The target is a bacterial protein containing a nucleotidyltransferase domain, and the binder is a 90-residue minibinder.

Target sequence: MREDTDELCGVQAINEAWIHGLIRGLSKAIHVERVLLFGSRAKGEHTTWSDYDLCVISPDFKGIKPWERMELVLSHWDGERALEAVCYTMHEFETIDFSLVQEIRQNGLILYPAIQRAGS

Starting binder: MKLTQKDLRTLTVAVRWAIFQLQDYEPEIMRQFKELKQILLKMLKENSNDYSPKLRKYSKIFIKVFRENLPEYIDEETSNHFDLVLKVLN

Predicted structure:
């Protein structure tokens, strides 16, 4: 039975259809392990016109320059909406000392995989 | 001498990425990086070869700051591209 765990995880009132489309397209090229929302939309400080800021985690980013990873993710985005992406392996995400990554670890909202388990 | 569209795209994505990596860096410098991003995006959209004074100034500042703060992300190819950008824009 599926529960409404999205409400319990503080998932923002975002239209998930576009995120599922992006992840589906990316998944044809790489293994997408996690996607998190950060920035103004994750903090509730956004306007309708604010960028979507995503953190994409994949083991297939190993050995690829960070901005080439960003370009790969953005190439699967076909909308006119502003999207920015930062891209890490899970190891990098867990160990990098930059304040941005610390912020995402602490305050990022997980968009993928969708959190559906109750009482894990 | 001019930068190819590929050279401009490479610089543009590096700027976009660095804005996030250096988000806590000096606010005036970060404002300049965001303005540089917009200049580069407009040049790519319009297929422009107009190397404005701001493009020259902010690209020089960007490369200097990138080299000082993110050296672990600069391989030989990236260093050569930065040198080309500086050569063409100065």
């Amino acid at each position: 039975m599926r529960e409404d765990t999205d409400e319990l995880c503080g998932v923002q009132a975002i239209n998930e259809a576009w995120i599922h489309g992006l992840i589906r397209g990316l998944s044809k090229a790489i293994h997408v392990e996690r996607v998190l929302l950060f920035g103004s939309r994750a903090k509730g400080e956004h306007t309708t016109w604010s960028d979507y800021d995503l953190c994409v985690i994949s083991p297939d980013f190993k050995g690829i320059k960070p901005w080439e990873r960003m370009e790969l993710v953005l190439s699967h985005w076909d909308g006119e909406r502003a999207l920015e992406a930062v891209c890490y392996t899970m190891h990098e995400f867990e160990t990098i000392d930059f304040s941005l990554v610390q912020e995402i670890r602490q305050n990022g909202l997980i968009l993928y995989p969708a959190i559906q388990r109750a009482g894990s | 001498m001019k930068l190819t569209q590929k050279d401009l795209r490479t610089l543009t994505v590096a700027v976009r990425w660095a804005i996030f990596q250096l988000q806590d860096y000096e606010p005036e410098i970060m404002r300049q990086f965001k303005e540089l991003k917009q200049i580069l995006l407009k040049m790519l959209k319009e297929n422009s070869n107009d190397y404005s004074p701001k493009l020259r100034k902010y690209s020089k500042i960007f490369i200097k700051v990138f080299r000082e703060n993110l050296p672990e992300y600069i391989d030989e190819e990236t260093s050569n591209h930065f040198d080309l950008v500086l050569k063409v824009l100065n």

The site on the target spans helices (P66, W67, M70, E71, L74, S99, L100, E103), strands (D53, L83, E84, V86) and loops (D51, K65, F98). Every structure and change in binding here is computed rather than measured. All mutations are in the binder, and each variant is built on and compared with the incumbent, the best design so far.

## Variant 1

How would F20K+Q23K+T78D change the interaction? Binder F20 packs on target F38, M70, E84, V86 and L100, while Q23 touches target L100 and T78 target W67.

Prediction: It would weaken it.

K20, K23 and D78 form salt bridges with target D53, E103 and K65 respectively. These may not repay the hydrophobic packing lost with the phenyl ring.

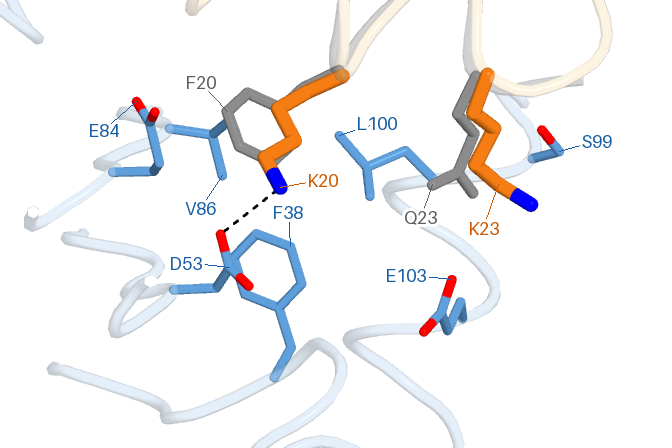
F20K and Q23K near target D53, E84, V86 and E103, with old side chains gray, new ones orange and target residues blue. In every panel, a dashed line is a polar contact in that particular model; some don't hold up in repeat predictions, and the text doesn't count them.

## Variant 2

Can we order Q23R+Y73F+E77Y without worrying about losing binding? Q23 touches target L100, Y73 packs on target P66 and W67, and E77 pairs with target K65.

Prediction: No, binding likely drops sharply.

No reliable bound arrangement emerges. Losing E77's charge or Y73's hydroxyl could matter, but their effects cannot be separated.

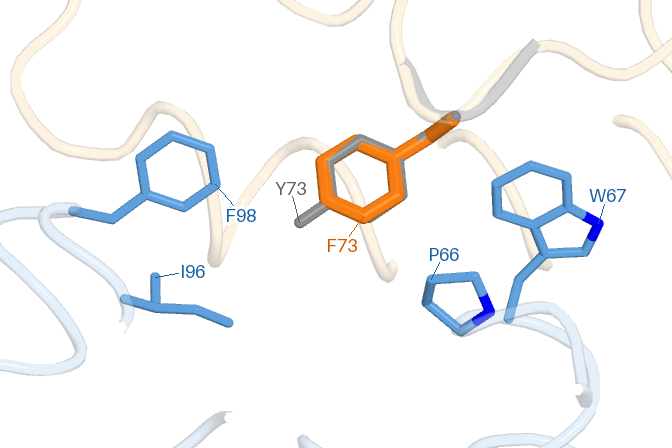
Y73F near target P66 and W67, overlaid on the incumbent's pose.

## Variant 3

What does A14D+R16S+F20E do to the strength of the complex? A14 grazes target W67, R16 packs on target M70 and pairs with E84, and F20 covers the hydrophobic patch around target V86.

Prediction: It weakens it greatly.

The model cannot place this binder with confidence. Removing a positive charge and adding acids plausibly suits a site containing target D53 and E84 poorly.

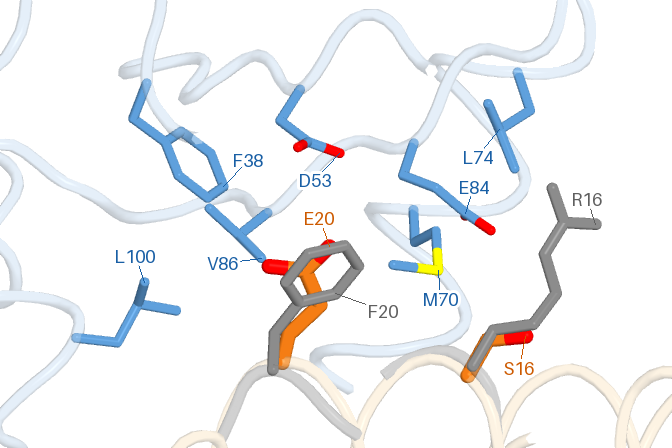
F20E and R16S near target D53, M70 and E84, overlaid on the incumbent's pose.

## Variant 4

Does Y73A+D75N+E77F gain or lose affinity? Y73 lies against target P66 and W67, and both binder acids pair with target K65.

Prediction: It loses a great deal.

No dependable pose is found, perhaps because aromatic packing and the charges facing target K65 disappear together.

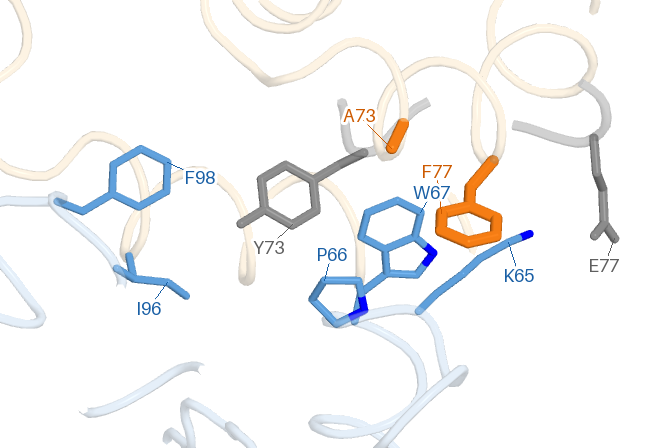
E77F and Y73A near target K65, P66 and W67, overlaid on the incumbent's pose.

## Variant 5

With F20W+Q23E+L70V, is binding tightened or loosened? F20 and Q23 share target L100, while binder L70 has no steady partner on the target.

Prediction: Much loosened, by the look of it.

The binding geometry becomes uncertain. Tryptophan may crowd the patch, and E23 may repel target E103.

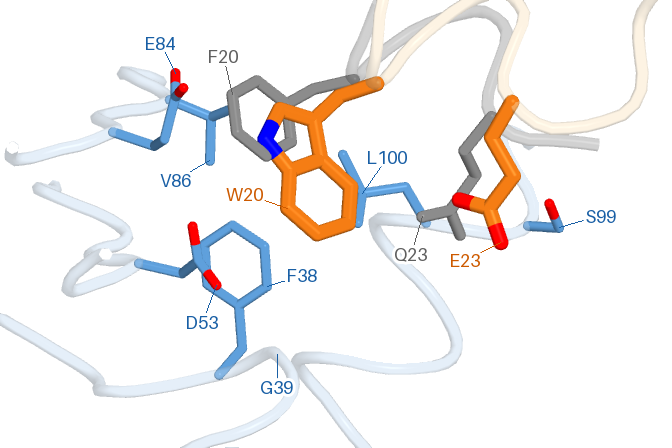
F20W and Q23E near target F38, V86 and L100.

## Variant 6

How would R16V+Q23I change the interaction? R16 contacts target M70 and E84, and Q23 rests on target L100.

Prediction: It would weaken it greatly.

No convincing complex results. Valine cannot replace arginine's salt bridge, a likely cost, though I23 may contribute.

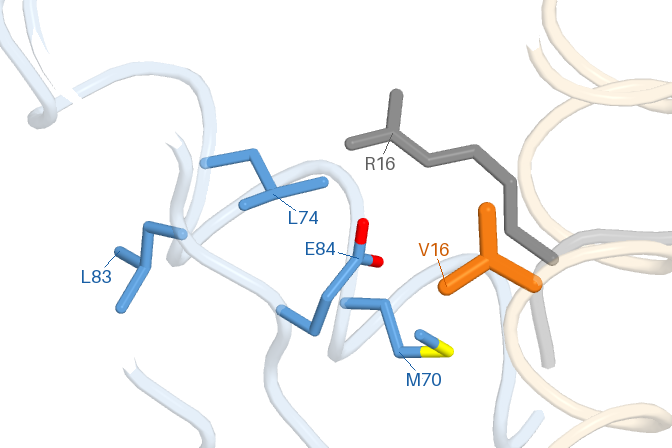
R16V near target M70 and E84.

## Variant 7

Can we order F20H+E72L and expect to keep binding? F20 packs among target F38, M70, E84, V86 and L100, while E72 makes no lasting target contact.

Prediction: No, binding likely drops.

H20 keeps target F38, V86 and L100 but loses M70 and E84, and L72 finds no partner. The smaller, more polar ring probably covers the patch less well.

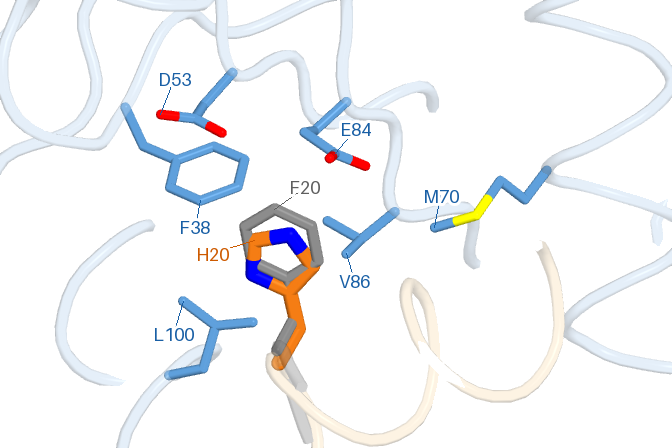
F20H near target F38, M70, V86 and L100.

## Variant 8

What does R16H+E77D do to the complex? R16 forms a salt bridge with target E84, and E77 with target K65.

Prediction: It weakens it severely.

The binder has no trustworthy placement. Both side chains shorten and histidine is mostly neutral, so either bridge could fail.

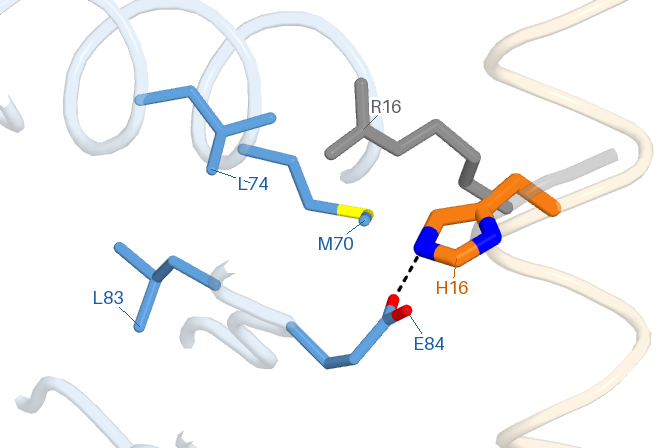
R16H near target M70 and E84.

## Variant 9

Does V13T+L70F gain or lose affinity? V13 packs on target W67 and E71, while binder L70 lacks steady target contact.

Prediction: It loses affinity.

T13 keeps those partners and adds target M70, and F70 gains none, so the contacts do not explain the loss. A hydroxyl may be unwelcome on this hydrophobic surface.

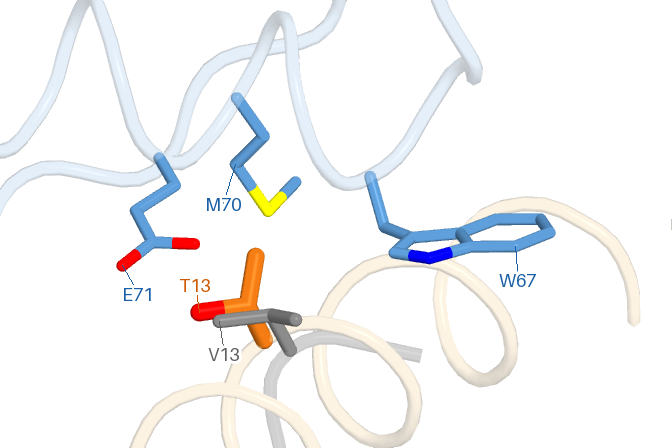
V13T near target W67, M70 and E71.

## Variant 10

With L70I+D75T, is binding tightened or loosened? Binder L70 has no regular target partner, and D75 pairs with target K65.

Prediction: Considerably loosened, it seems.

The pose is unresolved. Losing D75's charge is a plausible cause, although two new beta-branched residues could also distort their loop.

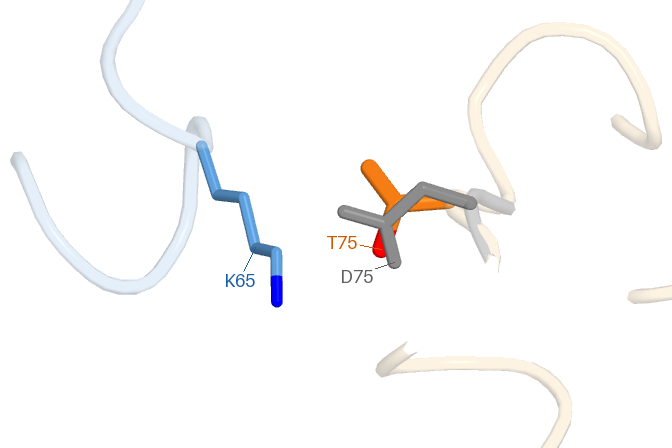
D75T near target K65, overlaid on the incumbent's pose.

## Variant 11

How would R16H+D75N change the interaction? R16 pairs with target E84, and D75 with target K65.

Prediction: It would weaken it substantially.

No credible docking emerges. Asparagine keeps aspartate's size and histidine stays polar, but neither is likely to sustain a salt bridge.

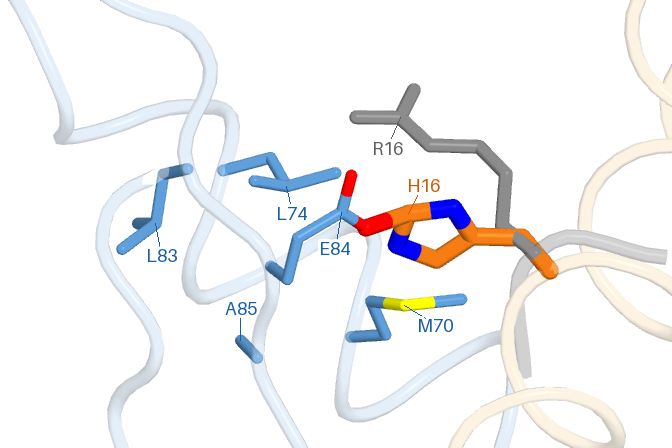
R16H near target M70, L83 and E84.

## Variant 12

Can we order V13F+F20K without fear of losing binding? V13 touches target W67 and E71, and F20 covers the patch around target V86.

Prediction: Yes, binding should improve greatly.

F13 packs on target W67, M70, E71 and L74, while K20 pairs with target D53 and lies along E84 and V86. K20 makes the same contacts in variant 1, which suggests that the larger hydrophobic residue at 13 matters, though neither mutation is tested alone. This variant becomes the incumbent.

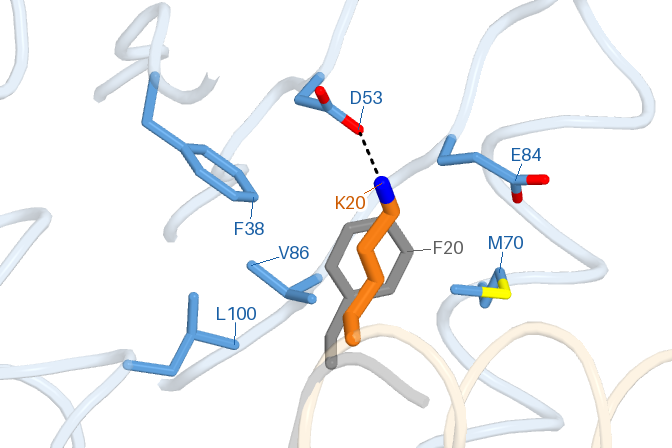
F20K near target D53, E84 and V86.

## Variant 13

What does A14M+Q23R+T78D do to the complex? In the incumbent, A14 and T78 pack on target W67, and Q23 hydrogen-bonds to target E103.

Prediction: It strengthens it.

M14 stays on target W67. R23 forms a salt bridge with target E103, hydrogen-bonds to S99 and packs on L100. D78 keeps target W67 and pairs with K65, and binder E77 no longer sits near the like-charged target E68. Better charge matching probably helps, yet Q23R and T78D each appear in an earlier losing variant, so context matters. All three mutations carry forward.

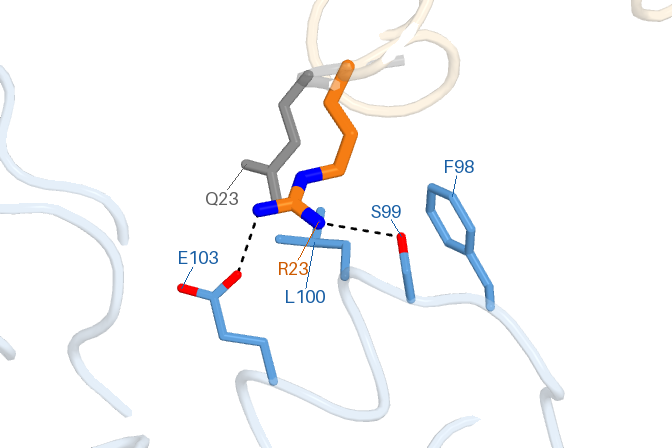
Q23R near target S99, L100 and E103.

## Variant 14

Does R16E+D75N gain or lose affinity? R16 packs on target M70, pairs with E84 and hydrogen-bonds to the backbone of L83. D75 pairs with target K65.

Prediction: It loses heavily.

E16 now faces target E84 with like charge, and N75 only brushes target K65. Repulsion and lost bridges apparently outweigh new binder contacts with target S99 and L100.

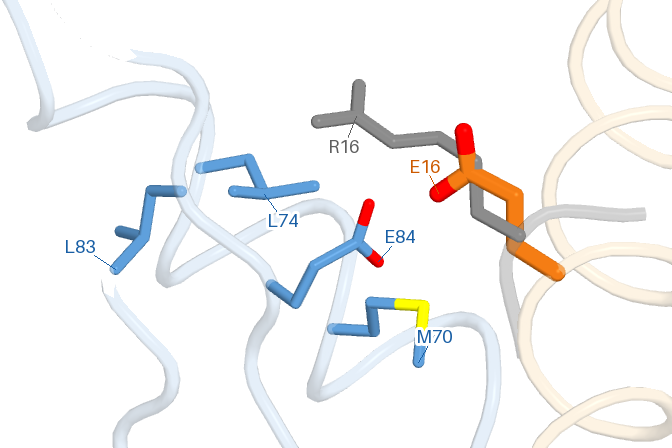
R16E near target M70, L83 and E84.

## Variant 15

With F13R+E77Y, is binding tightened or loosened? F13 packs on target W67, M70, E71 and L74, and E77 pairs with target K65.

Prediction: Greatly loosened, by the look of it.

R13 pairs with target E68 and E71 but loses M70 and L74, and Y77 has no steady partner. Binder R9 also loses target E71, and R16 its bond to the target L83 backbone. The new bridges and scattered gains elsewhere seem poor compensation.

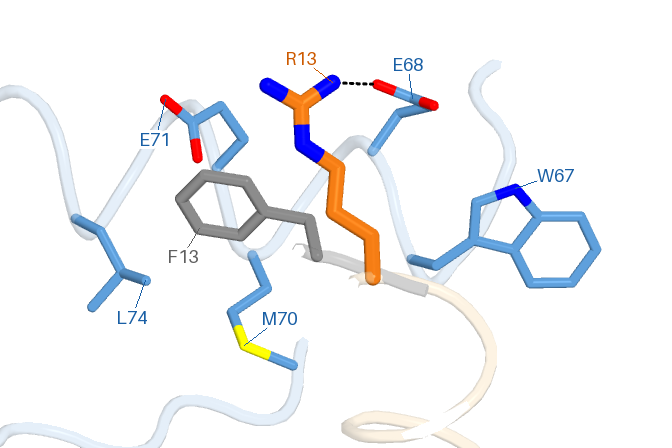
F13R near target W67, E68, M70, E71 and L74.

## Variant 16

How would E77W+D78W change the interaction? Both acids pair with target K65, and D78 also packs on target W67.

Prediction: It would weaken it drastically.

No well-defined complex remains. Two bulky rings remove charge beside target K65 and may not fit.

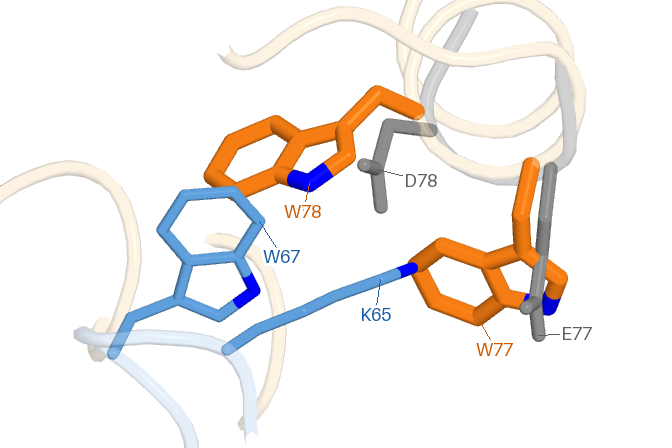
D78W and E77W near target K65 and W67, overlaid on the incumbent's pose.

## What the target wants

The best design is variant 13, carrying V13F+A14M+F20K+Q23R+T78D. It has a confidently modelled interface and is predicted to bind far better than the start.

Final binder: MKLTQKDLRTLTFMVRWAIKQLRDYEPEIMRQFKELKQILLKMLKENSNDYSPKLRKYSKIFIKVFRENLPEYIDEEDSNHFDLVLKVLN

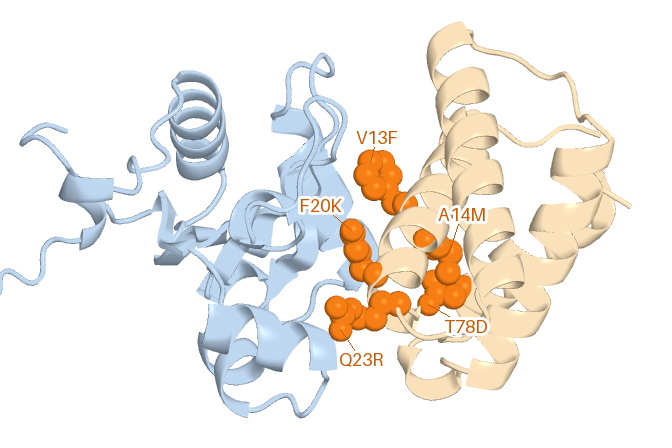
The final complex, with the target pale blue, the binder pale orange and side chains that differ from the start as orange spheres.

The predictions favor a hydrophobic center around target P66, W67, M70 and L74. The binder supplies an aromatic residue at 13, supported by M14, W17, F66 and Y73.

Around that center, they favor matched charges. Binder R16 and K37 meet target E84, K20 meets target D53, R23 target E103, and R9 target E71. Lysine at 20 is favored only in the designs that also carry F13. Binder acids at 75, 77 and 78 surround target K65.

Although mutations are always tested in combination, the predictions argue against replacing R16, removing the acids at 75 or 77, putting polar or charged residues at 13, and bringing acids toward target D53, E84 or E103.